Designing a nanobody against a bacterial DNA polymerase subunit beta

A tryptophan on a helix is the landmark of this site on the bacterial protein DNA polymerase subunit beta. Aliphatic side chains keep it company, while several aspartates and arginines give the rest of the site a charged character. Our binder is a 126-residue nanobody.

Target sequence: MRAYIWDIPIPQQRVRDFCQRWKIAELSLFGSVLREDFGPDSDVDVLVTFSNDAQWSLYEWVEMIAELREIFGRDVDLLSRQSLRNPFRRHEILKTRETLYAA

Starting nanobody: QVQLQESGGGLVQAGGSLTLSCAVSGLTFSDYGMGWFRQAPGKEREFVAAIRSSGSRTYYTDSVKGRFTISRDNAKNTVFLQMNSLKPEDTAVYYCAASVSVWFLIESGNPGLLYWGQGTQVTVSS

All structures and binding changes here are computed predictions, not experimental observations. Numbering runs sequentially along each chain, without an antibody scheme. Each variant makes one change to the nanobody and is compared with the baseline, the best design up to that point.

1. What does W103N do in CDR3? Prediction: the effect is strongly negative. The binder's Trp103 lies against the target's Phe30, Asp45, Asp77, Leu79 and Arg89 and hydrogen-bonds to Asp45. With asparagine, no reliable binding pose emerges, suggesting that a small amide cannot replace this broad ring.

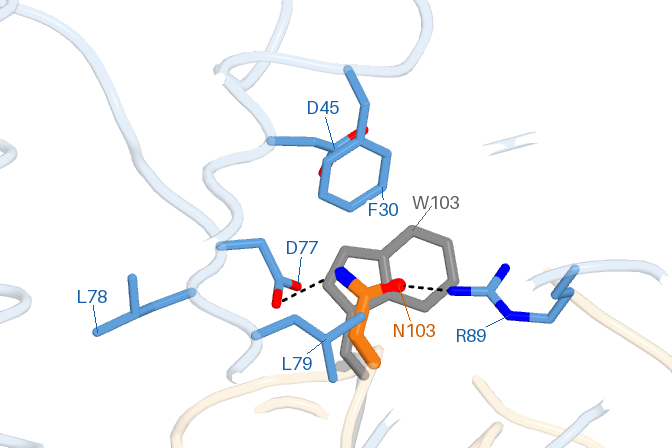
W103N among target Phe30, Asp45, Asp77, Leu78, Leu79 and Arg89, with the old side chain gray, the new one orange and the target's residues blue. Dashes in these pictures mark polar contacts in a single prediction; only those that persist from model to model count as bonds in the text.

2. How does Y115V, later in CDR3, fare? Prediction: the effect is about neutral. Tyrosine rests on the target's Leu58, whereas valine makes no lasting contact. That interaction seems dispensable, but the baseline stays as it is.

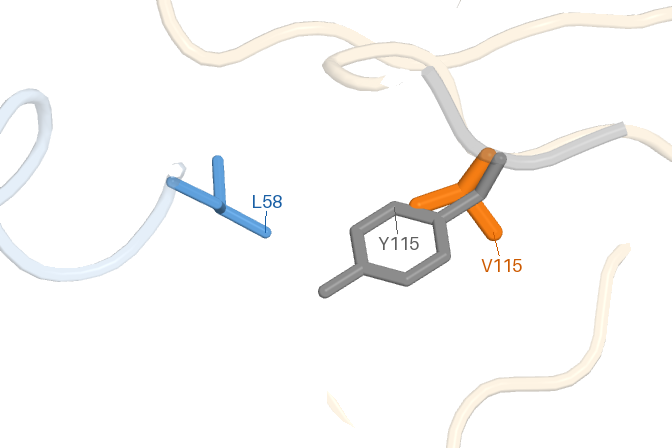
Y115V beside target Leu58.

3. What happens with V102I in CDR3? Prediction: a positive effect, and this becomes the baseline. Both residues lie against the target's Asp77 and hydrogen-bond to it through their backbone. Isoleucine's extra carbon may improve the fit, though the unchanged contacts do not show why.

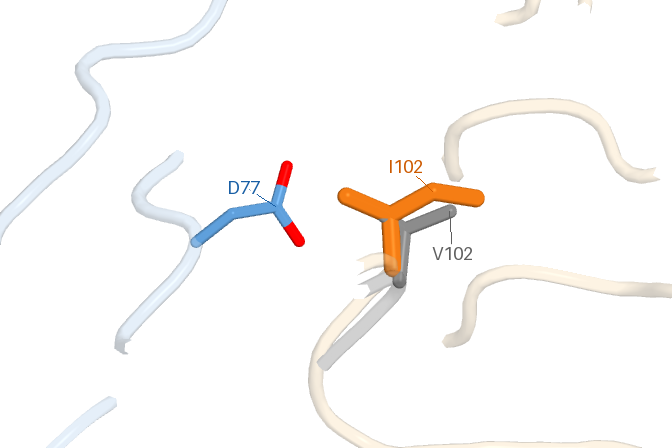
V102I next to target Asp77.

4. What about Y32I in CDR1? Prediction: the effect is negative. Tyrosine only grazes the target's Val62, and isoleucine loses steady contact, while the binder's Val100 moves against Val62. These small shifts explain little; the ring may help support the binder's loops.

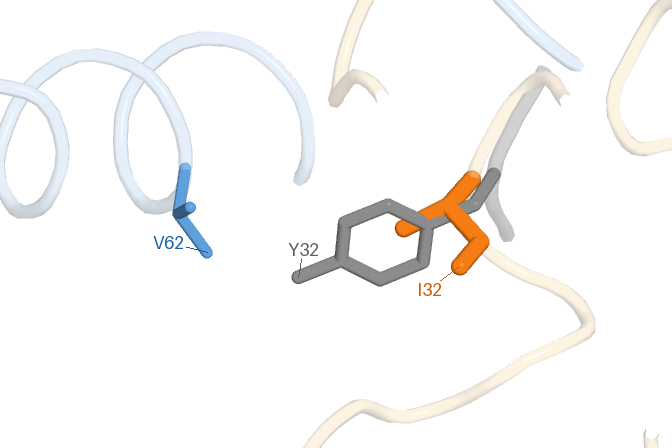
Y32I near target Val62.

5. How does W103F compare with the baseline? Prediction: it has a large negative effect. Phenylalanine still meets the target's Phe30, Asp45, Asp77 and Leu79, but loses the Arg89 contact and the hydrogen bond to Asp45. Tryptophan's larger ring and its NH donor probably both matter.

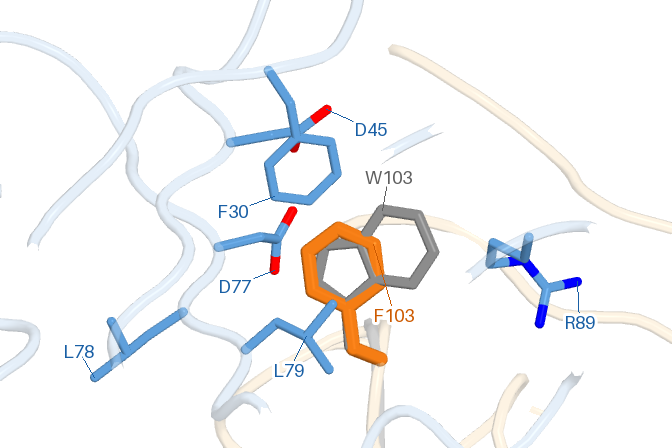
W103F with target Phe30, Asp45, Asp77, Leu78, Leu79 and Arg89.

6. What comes of G109P in CDR3? Prediction: essentially no effect, so glycine stays. It brushes the target's Ser83 and Arg85, while proline has no persistent partner. The loop apparently tolerates a stiffer residue here.

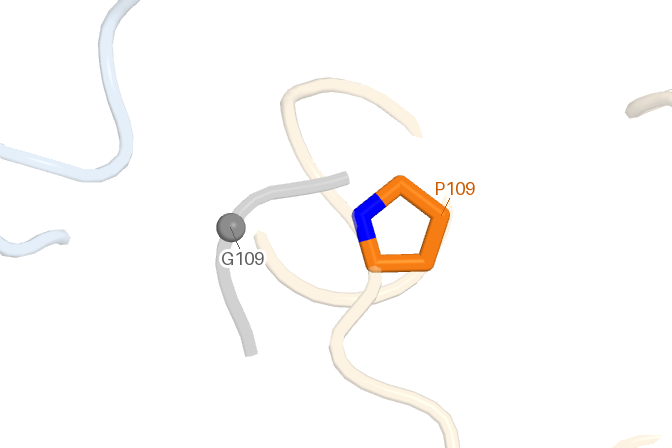
G109P with the old binder laid onto the new pose, and no target residue close enough to draw.

7. What does R52K do in CDR2? Prediction: the change has a negative effect. Arginine forms salt bridges with the target's Asp43, Asp45 and Asp77. Lysine keeps the last two and still touches Asp43, but no longer pairs with its charge. Its single ammonium group probably covers the cluster less well than a broad guanidinium.

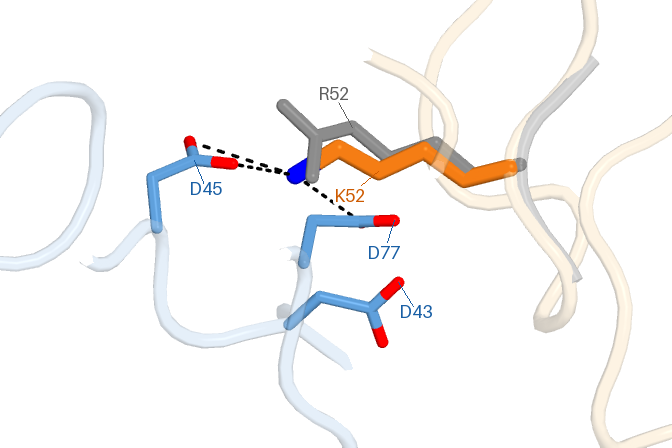
R52K facing target Asp43, Asp45 and Asp77.

8. And the charge reversal D31K in CDR1? Prediction: the effect is positive, and the change is carried forward. Lysine gives up aspartate's salt bridge and packing with the target's Arg69, retaining only the backbone hydrogen bond. Elsewhere, the binder's Glu107 and Gly109 pick up contacts with target Ser83, while its Val100 leaves target Leu58. The local contacts do not explain the gain, though positive charge may suit an aspartate-rich site overall.

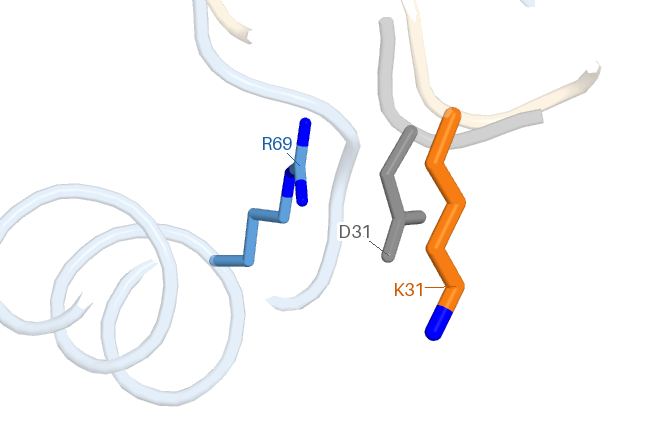
D31K beside target Arg69.

9. How does F104W fare in CDR3? Prediction: a strongly negative effect. Both rings sit against the target's Trp61, and the backbone hydrogen bond from binder Gly109 to target Ser83 disappears. A plausible reading is that a second tryptophan is too bulky for this space.

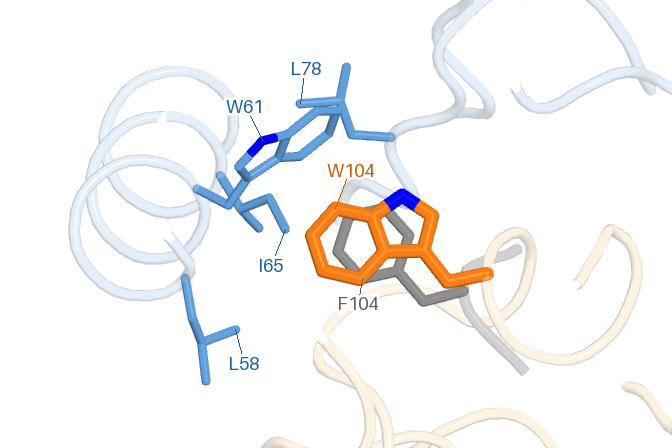
F104W among target Leu58, Trp61, Ile65 and Leu78.

10. What follows from E107L in CDR3? Prediction: the effect is large and negative. Glutamate hydrogen-bonds to the backbone of the target's Arg85 and Asn86 and forms a salt bridge with Arg89. Leucine still touches Leu79 and Arg89 but can make none of those bonds, and the binder's Trp103 also loses Arg89. New contacts elsewhere, including a salt bridge from binder Arg57 to target Asp37, apparently cannot compensate.

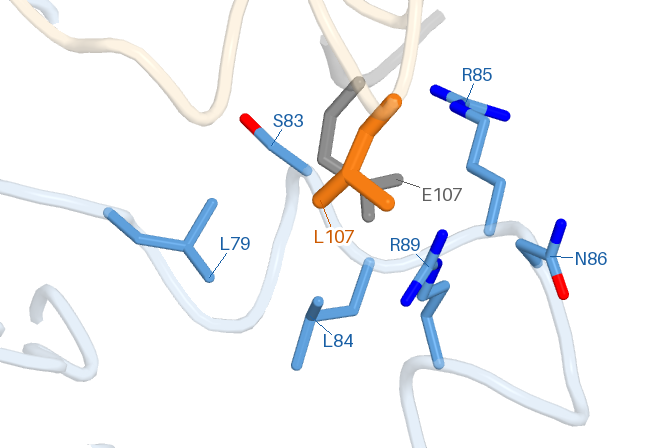
E107L with target Leu79, Ser83, Leu84, Arg85, Asn86 and Arg89.

11. Where does F104L lead? Prediction: to a positive effect and a new baseline. Leucine keeps the contact with target Trp61, while the binder's Val100 now reaches Trp61 and its Leu113 meets target Ser57. The smaller side chain may let its neighbours settle closer. Binder Glu107 and Gly109 lose target Ser83, so losing the Gly109 bond is unlikely to explain the F104W result alone.

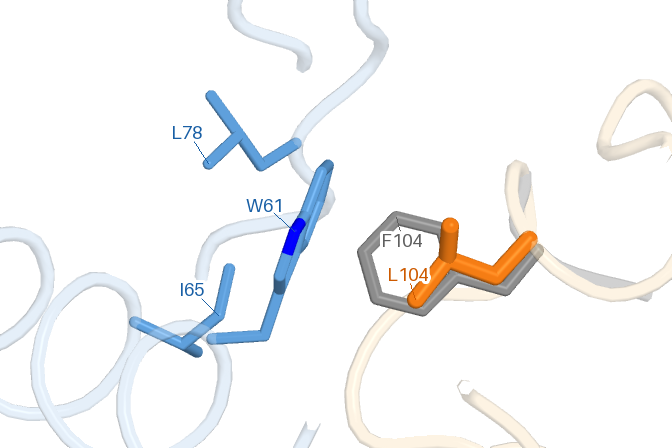
F104L with target Trp61, Ile65 and Leu78.

12. What is the effect of S54E in CDR2? Prediction: it is negative. Serine makes only a glancing contact with the target's Asp43, and glutamate skims both Asp41 and Asp43. Bringing another carboxylate toward these acids probably causes repulsion.

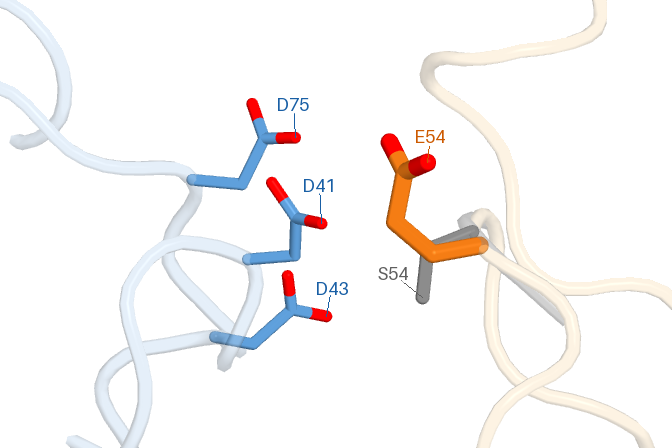
S54E near target Asp41, Asp43 and Asp75.

13. What happens with R52N? Prediction: the effect is roughly neutral, and arginine stays. Asparagine trades the salt bridges to target Asp43, Asp45 and Asp77 for a hydrogen bond to Asp43. However, the binder's Arg57 leaves the like-charged target Arg35 and pairs with Asp45 and Asp77. This substitute arginine, which does not step in with R52K, may explain the tolerance.

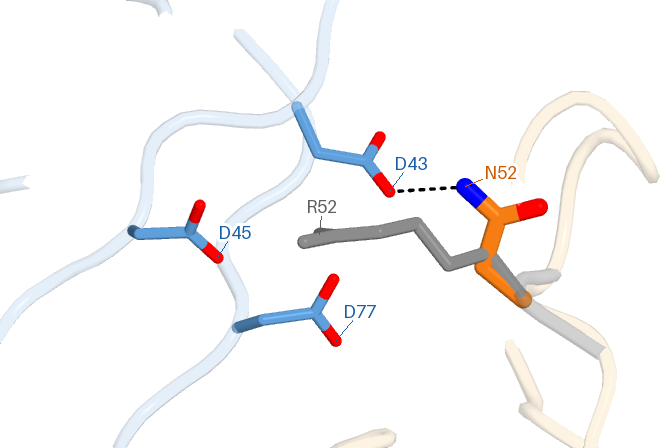
R52N facing target Asp43, Asp45 and Asp77.

14. How about E107D? Prediction: the effect is strongly negative. Aspartate keeps the salt bridge to target Arg89, but loses the Leu79 contact and the hydrogen bonds to the Arg85 and Asn86 backbone. Leucine lacks those bonds too, which suggests that this position needs glutamate's reach as well as its charge.

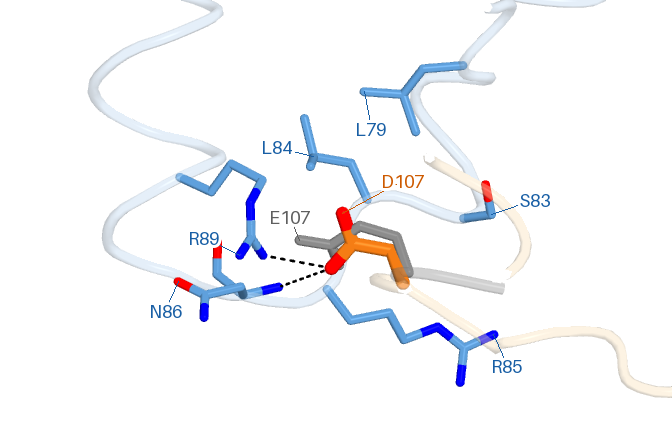
E107D with target Leu79, Ser83, Leu84, Arg85, Asn86 and Arg89.

15. What does S101F bring to CDR3? Prediction: a large negative effect. Serine nestles against the target's Asp77 and Leu78 and hydrogen-bonds to the Leu78 backbone. With phenylalanine, the complex has no dependable pose. The ring has no hydroxyl and probably cannot fit so close to the target's strand.

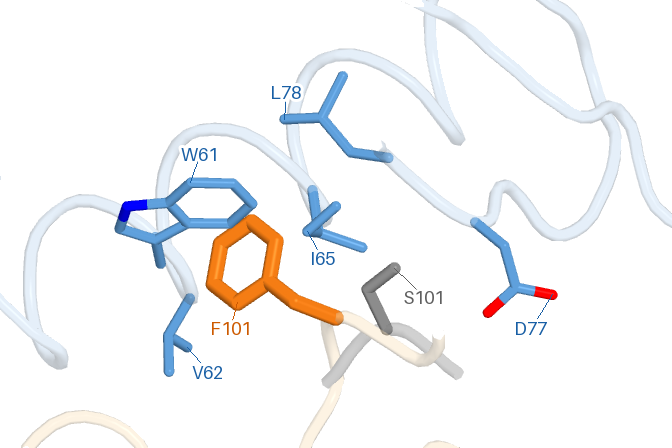
S101F laid onto the earlier design's pose, with target Trp61, Val62, Ile65, Asp77 and Leu78.

16. How does S99G in CDR3 turn out? Prediction: the effect is positive, and glycine joins the baseline. Neither residue touches the target consistently, so contacts offer no explanation. Glycine's backbone freedom may help the loop take up its bound shape.

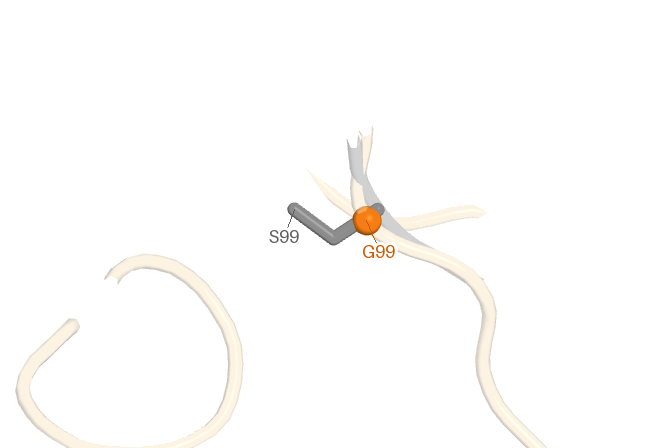
S99G, with no target residue close enough to draw.

17. What does L113Y do in CDR3? Prediction: its effect is strongly negative. Tyrosine keeps leucine's contacts with target Ser57, Leu58 and Trp61 and adds a hydrogen bond to the Trp56 backbone. The binder's Asn110 also bonds to target Ser83, but its Val100 loses Trp61. The larger ring may disturb the hydrophobic packing by more than the new bonds repay.

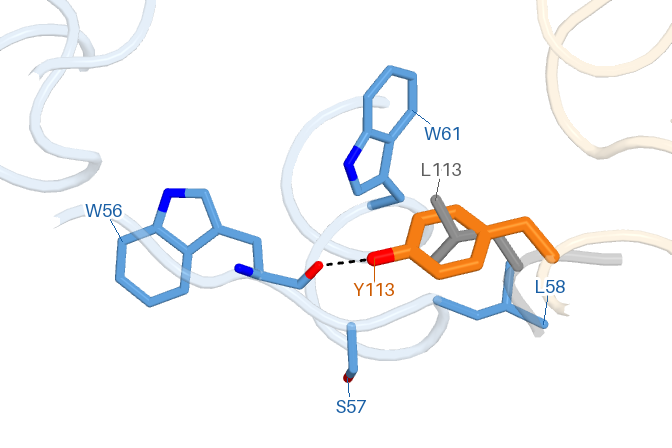
L113Y with target Trp56, Ser57, Leu58 and Trp61.

18. What about Y115D? Prediction: a negative effect. Tyrosine's packing on target Leu58 dwindles to a faint touch, and binder Val100 loses target Trp61. Since valine was tolerated on an earlier baseline, the likelier problem is a charge beside the hydrophobic patch rather than the missing ring.

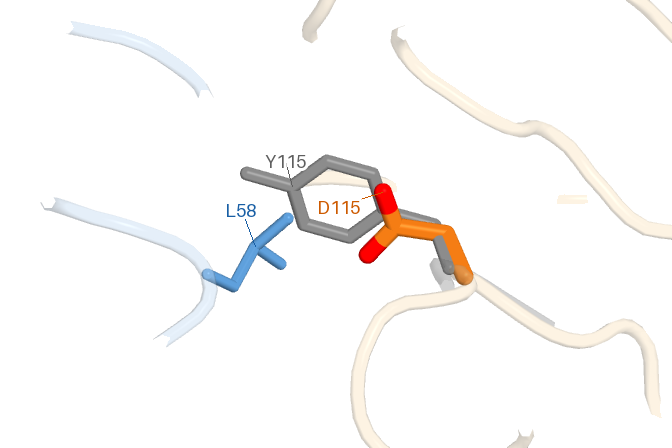
Y115D beside target Leu58.

The best design overall is D31K/S99G/V102I/F104L. It is predicted to bind far better than the starting nanobody, and its interface is modelled with confidence.

Final nanobody: QVQLQESGGGLVQAGGSLTLSCAVSGLTFSKYGMGWFRQAPGKEREFVAAIRSSGSRTYYTDSVKGRFTISRDNAKNTVFLQMNSLKPEDTAVYYCAAGVSIWLLIESGNPGLLYWGQGTQVTVSS

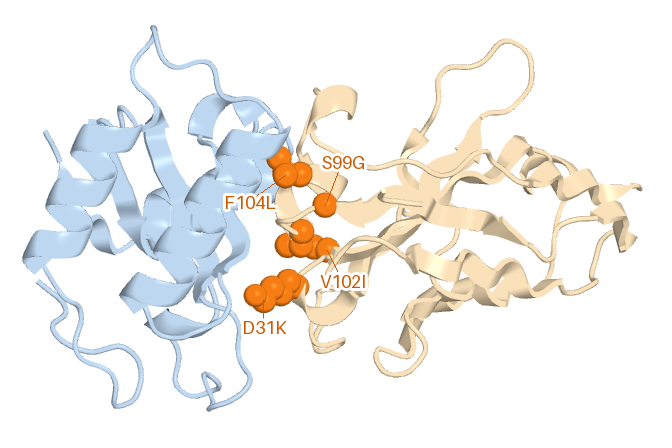
The whole final complex, with the target pale blue, the binder pale orange and the side chains that differ from the start as orange spheres.

So what does this target want? The predictions favor an interface carried mainly by CDR3. Binder position 103 calls for tryptophan, spanning target Phe30, Leu79 and Arg89 while hydrogen-bonding to Asp45. Position 107 calls for glutamate, long enough to reach both target Arg89 and the backbone of Arg85 and Asn86. Along the target's strand at Asp77 and Leu78, a small serine at binder position 101 and isoleucine at 102 do best.

Around target Leu58 and Trp61, the predictions favor modest aliphatic side chains: the binder's Val100, Leu104 and Leu113. The target's Asp43, Asp45 and Asp77 are best met by an arginine, here binder Arg52. Lysine at binder position 31, tyrosine at 32 and glycine at 99 are also preferred, for less clear reasons.

In the binder, the predictions argue against large rings at 101, 104 and 113, smaller residues at 103, lysine at 52, leucine or aspartate at 107, and acidic side chains at 54 and 115.